Side-chain substitutions in a minibinder against 6-carboxy-5,6,7,8-tetrahydropterin synthase

The target, 6-carboxy-5,6,7,8-tetrahydropterin synthase from Planctomycetota, had the sequence: MEAGSGKIWFRQGQSHNSRVWFNILSAVFRLTINSSFSAAHSLVIRGVAEPVHGHDWQVEAVVRGAKLDSDGLLCDFHELEQTLAEIIDPFQTADLNSATAFEGLNPSAEVVASYIAQKLSLSLPSGVDLESLSVTEAPGCKATWSPS

The starting binder, 93 residues long, had the sequence: MRELTKSERSRALQRVAQAFAVAFAEEFGIDLDNATIDITPSDDGSSFDIEYDYPDGPSRNATLHVLSDTEFELEFDGETWTFTRDEFELELQ

The binder's first strand paired with the target strand running from Val28 to Thr32. Its first helix lay against the target's Phe29, the loop around Leu73 and Asp76, and the helical Phe77, and reached Trp9 and Phe10 near the target's N-terminus. All structures and outcomes were computed, and none was confirmed by experiment. Each variant was compared with its parent, the best design up to that point, and every substitution was made in the binder.

Glu91Ile replaced a residue in the second helix that touched target Phe10 and Arg11 and hydrogen-bonded to the latter's backbone. The variant was predicted to bind better and became the parent. Isoleucine kept only the Phe10 contact, suggesting that a nonpolar neighbour for this ring was worth more than the hydrogen bond.

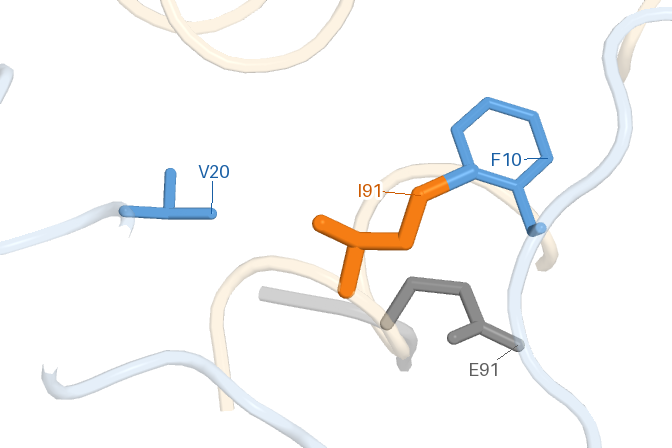
Glu91Ile near target Phe10 and Val20, with the old binder overlaid on the new pose, the old side chain gray, the new one orange and target residues blue. Throughout, dashed lines are the polar contacts of just the one model drawn; the discussion ignores those that don't recur across predictions.

Val22Leu lengthened a first-helix side chain that rested against target Asn23 and Ile24. Predicted binding was weaker, and the parent was retained. Leucine met target Phe22 and Phe29 instead, while binder Glu26 lost its salt bridge to target Arg19 and its hydrogen bond to Asn23. The longer side chain may have disturbed the fit between the two helices.

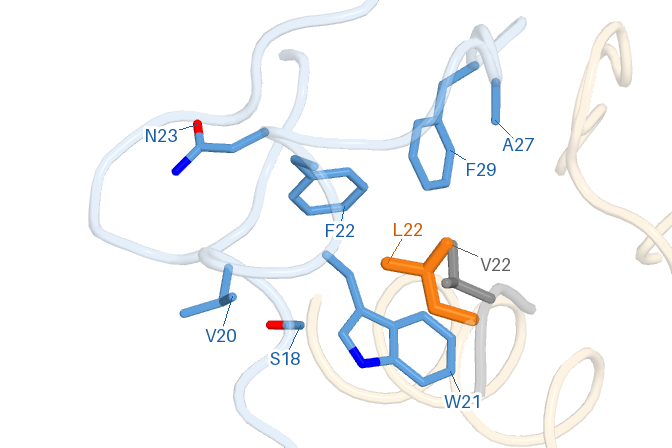
Val22Leu among target Val20, Phe22, Asn23 and Phe29.

Asp38His altered the first strand, where aspartate formed a salt bridge with target Arg30 and a hydrogen bond with Thr32. The model rated binding about the same, so the substitution was set aside. Histidine still lay against Arg30 and bonded to Thr32, which implied that a negative charge was dispensable here.

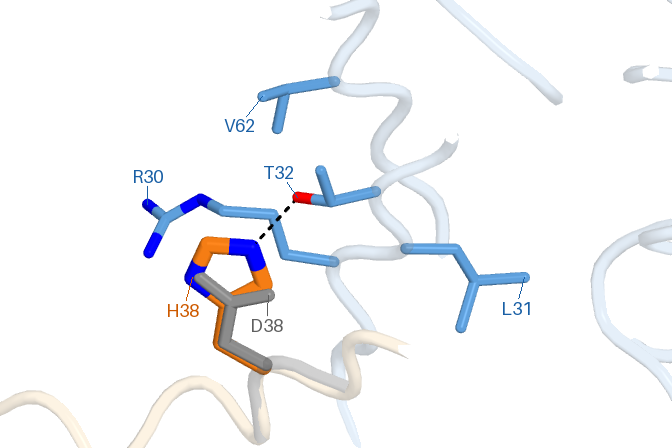
Asp38His beside target Arg30, Leu31 and Thr32.

Ala35Val enlarged a loop residue that only grazed target Val28. This variant was predicted to bind worse and was dropped. Valine gained contact with target Ala27 and a backbone hydrogen bond to Val28, but binder Val22 lost target Asn23 and binder Glu26 lost its salt bridge. The local gain apparently came at the first helix's expense.

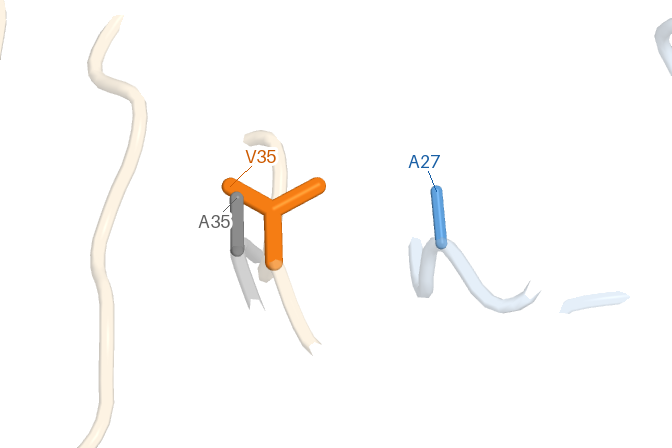
Ala35Val next to target Ala27.

Ala19Tyr and Glu27Asp were introduced together in the first helix, where alanine had brushed target Ile24 and glutamate had formed a salt bridge with target Arg11. The pair was predicted to bind more tightly, and both were carried forward. Tyrosine lay against target Trp21 and Ile24, whereas aspartate gave up the salt bridge and only skimmed Trp9 and His16. Covering hydrophobic surface with a ring was a plausible source of the gain, although neither substitution was tested alone.

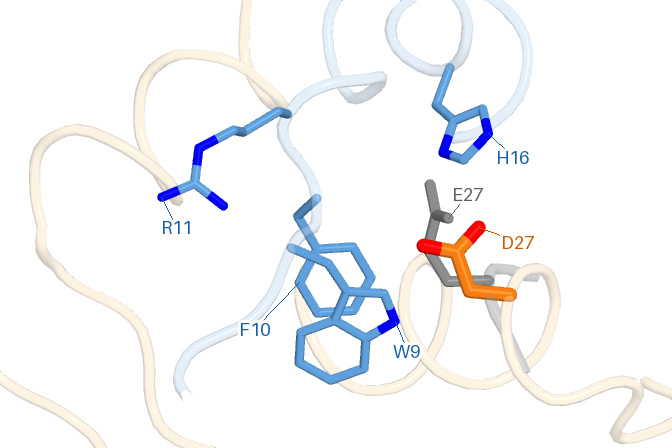
Glu27Asp near target Trp9, Phe10, Arg11 and His16.

Val22Leu was then made in this parent, whose valine touched target Val20, Asn23 and Ile24. By the model, the variant was far less likely to bind, and it was discarded. Leucine reached only target Phe29, and binder Arg11 lost its salt bridges to target Asp69 and Asp71. Again the extra length seemed to unseat the helix.

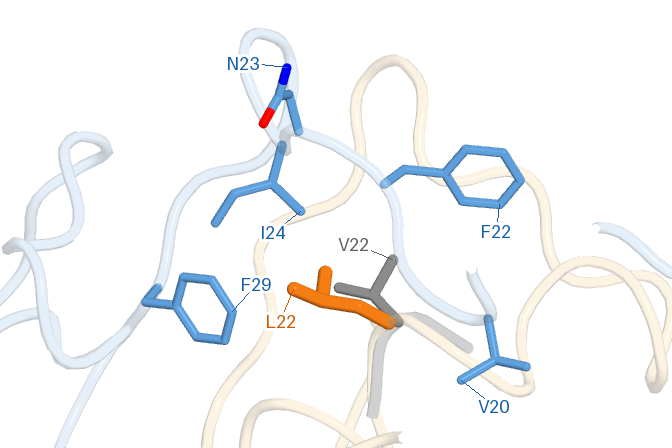
Val22Leu with target Val20, Asn23, Ile24 and Phe29.

Val22Pro replaced the same valine, with the same neighbours. Predicted binding improved, making this the new parent. Proline touched target Asn23, Ile24, Ala27 and Phe29, and its backbone hydrogen-bonded to Asn23. Binder Gln18 also gained a bond to the backbone of target Leu74, and binder Tyr19 reached target Leu68. Proline often disrupts helices, but its compact ring probably allowed a closer approach here.

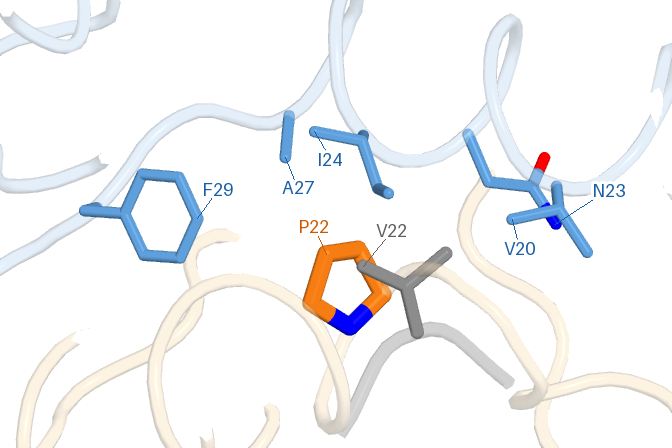
Val22Pro among target Asn23, Ile24, Ala27 and Phe29.

Gln14Trp and Glu87Trp put tryptophan into the first and second helices. Gln14 had touched target Leu73 and Phe77 and hydrogen-bonded to the backbone of Cys75 and Phe77, while Glu87 had touched target Phe10. The variant was predicted to bind much more weakly and was rejected. The pose shifted, with Trp14 meeting target Leu31, Phe77 and Glu81 and Trp87 finding no lasting partner. Losing glutamine's bonds to the target backbone may have mattered, but the two effects could not be separated.

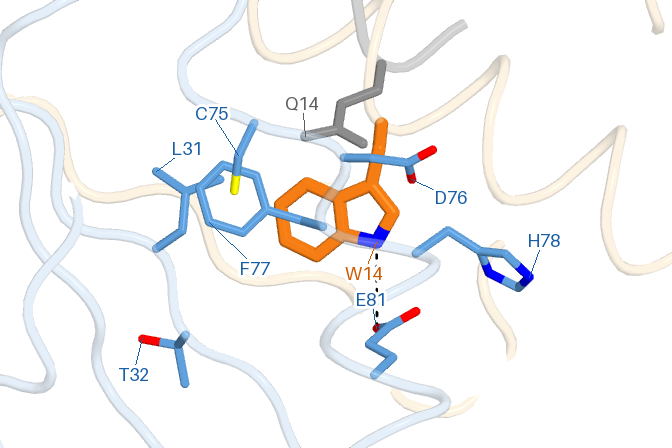
Gln14Trp with target Leu31, Cys75, Phe77 and Glu81.

Ile37Met changed a first-strand residue that touched target Phe29 and shared backbone hydrogen bonds with Val28 and Arg30. The model judged binding far less likely, and the parent stood. The variant could not be placed reliably on the target. Isoleucine, branched at the beta carbon, favors strands and may have supported the pairing better than flexible methionine.

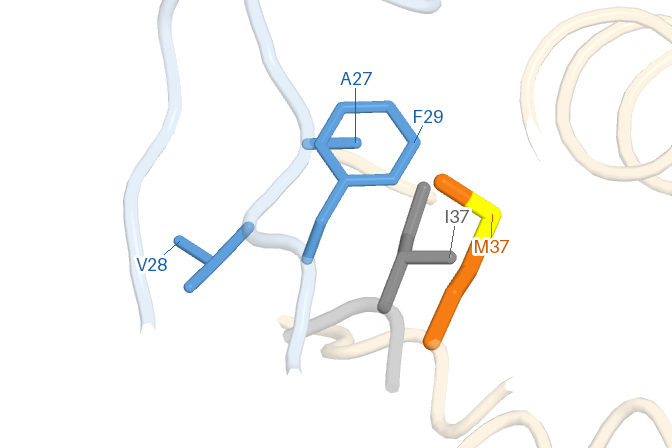
Ile37Met beside target Ala27, Val28 and Phe29.

Asp38Glu was combined with Leu92Tyr in the second helix. Asp38 had contacted target Arg30 and Thr32, and Leu92 had rested on target Trp21 and hydrogen-bonded to it through its backbone. Predicted binding was much worse, so neither was kept. With no dependable model of the complex, the loss could not be assigned to either larger side chain.

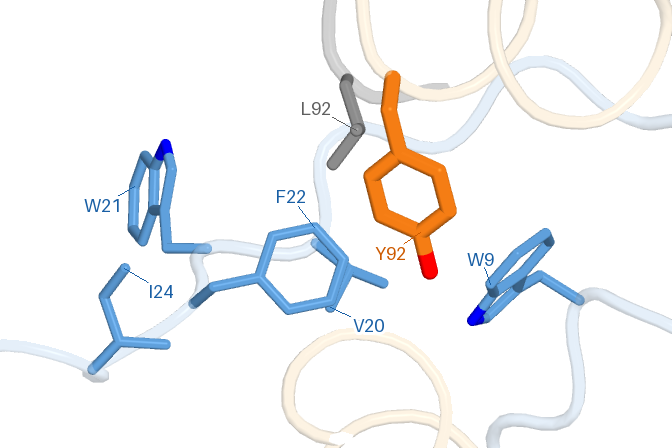
Leu92Tyr near target Trp9, Val20, Trp21 and Ile24.

Phe83Tyr added a hydroxyl to a fifth-strand ring that touched target Trp9. This variant was predicted to bind far more weakly and was abandoned. Its placement was uncertain, so contacts offered no explanation, though a hydroxyl can be costly in nonpolar surroundings.

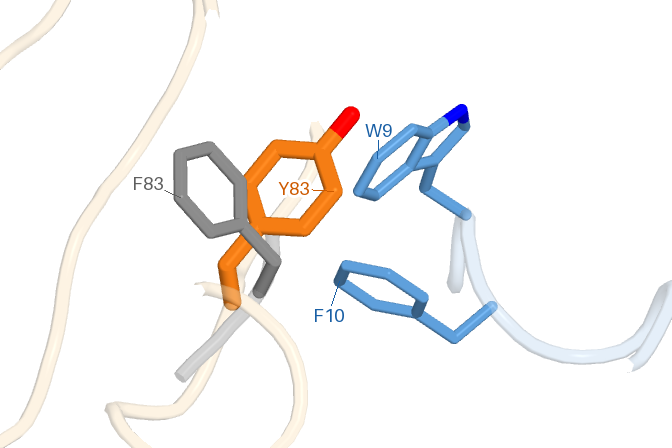
Phe83Tyr near target Trp9 and Phe10, with the variant overlaid on the earlier design's pose.

Phe28Lys and Ile91Leu were tested together. In this parent, Phe28 of the first helix met target Trp9, and Ile91 lay loosely against target Asn17 and Val20. The pair was much less likely to bind, by the model, and was not adopted. Leucine reached target Trp9 and Phe10, but lysine made no persistent contact, and binder Pro22 lost target Asn23. Exchanging an aromatic ring for a charge was a possible cause, though it was not isolated.

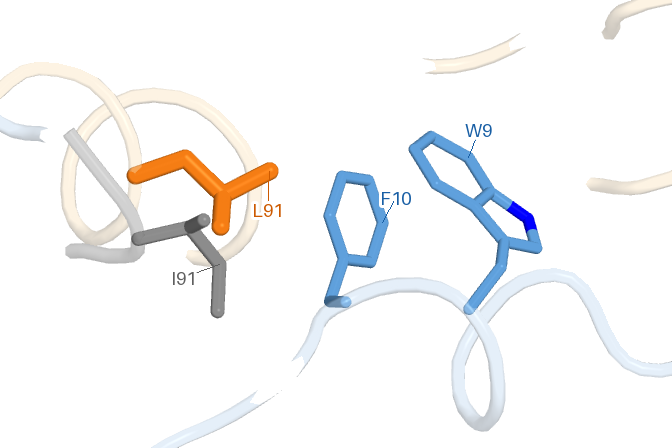
Ile91Leu by target Trp9 and Phe10, with the old binder overlaid on the new pose.

Phe20Trp enlarged another first-helix ring in contact with target Trp9. It was predicted to bind far worse, leaving the parent unchanged. No trustworthy arrangement emerged, perhaps because the indole was too bulky for the space.

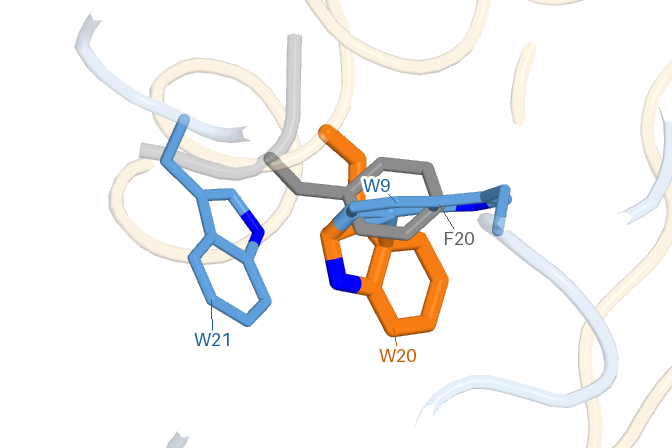
Phe20Trp near target Trp9 and Trp21.

Ser7Gly was paired with Asp38His. Ser7, in the first helix, had no consistent target contact, while Asp38 touched target Arg30 and hydrogen-bonded to Thr32. Tighter binding was predicted, and both substitutions entered the parent. Glycine likewise made no consistent contact, and histidine kept both partners and added target Leu31. Histidine alone had been neutral in an earlier parent, so the gain could have reflected glycine, the changed background or their combination.

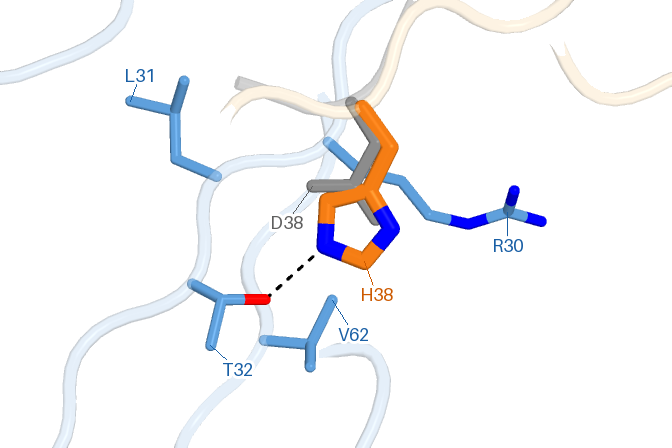
Asp38His with target Arg30, Leu31, Thr32 and Val62.

Pro22Leu and Ala35Val replaced the proline lying against target Asn23, Ile24, Ala27 and Phe29 and the loop alanine near target Val28. The combination was predicted to bind much worse and was rejected. Position 35 gained a backbone bond to target Val28, but leucine retained only Ile24 and Phe29, and binder Tyr19 lost target Ile24 and Leu68. Both new residues had been unfavorable singly, so both may have contributed.

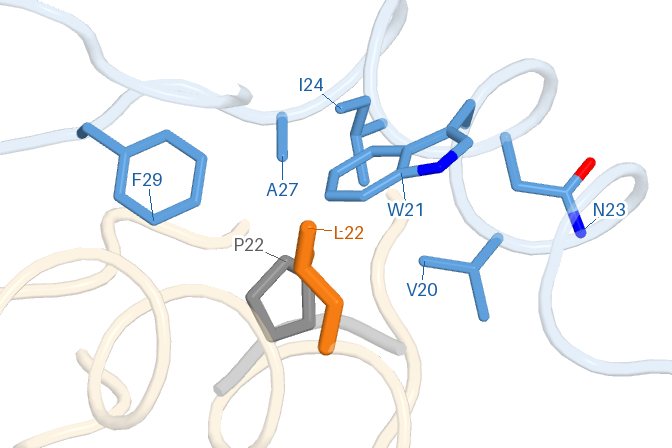
Pro22Leu among target Asn23, Ile24, Ala27 and Phe29.

Ile39Leu moved the branch point of a first-strand side chain that touched target Phe29 and Phe77, at a position with backbone bonds to Arg30 and Thr32. Predicted binding weakened, and the isoleucine was kept. Leucine preserved the backbone bonds and the Phe29 contact but exchanged Phe77 for target Leu31, suggesting that isoleucine's shape better spanned the two rings.

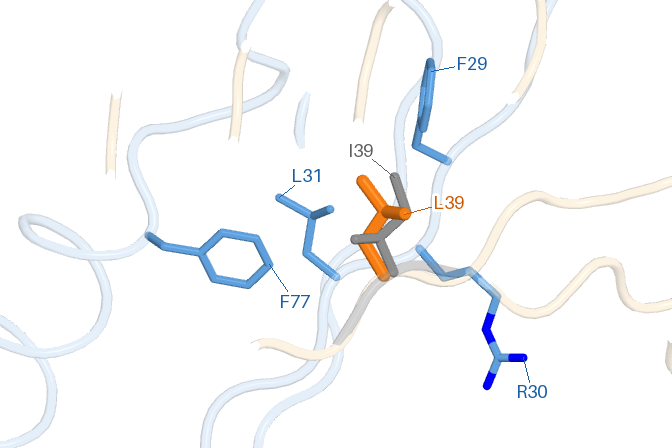
Ile39Leu with target Phe29, Leu31 and Phe77.

The best design overall carried Ser7Gly, Ala19Tyr, Val22Pro, Glu27Asp, Asp38His and Glu91Ile. It had a confidently modelled interface and was predicted to bind far better than the starting binder. Its sequence was: MRELTKGERSRALQRVAQYFAPAFAEDFGIDLDNATIHITPSDDGSSFDIEYDYPDGPSRNATLHVLSDTEFELEFDGETWTFTRDEFELILQ

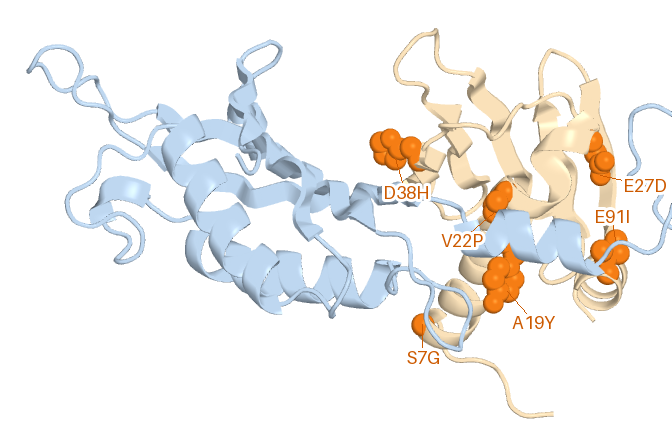
The final complex, with the target pale blue, the binder pale orange and side chains that differ from the start as orange spheres.

Taken together, the predictions favored a binder strand paired with target Val28 to Thr32, with isoleucine at binder positions 37 and 39 to cover target Phe29 and Phe77. Position 38 accepted histidine and did not need a charge. In the best design's first helix, Arg11 paired with target Asp76, and Gln14 and Gln18 bonded to the target backbone from Leu74 to Phe77. Against the target helix bearing Trp21 and Ile24, the model preferred compact proline at binder position 22 and, as part of a double substitution, tyrosine at 19. Near target Trp9 and Phe10, it favored isoleucine over glutamate at binder position 91 and the existing phenylalanines at 20 and 83. The predictions argued against leucine at 22 or 39, methionine at 37, valine at 35, tryptophan at 20 and tyrosine at 83. A close fit appeared to matter more to this target than added bulk, whose new contacts often cost others elsewhere.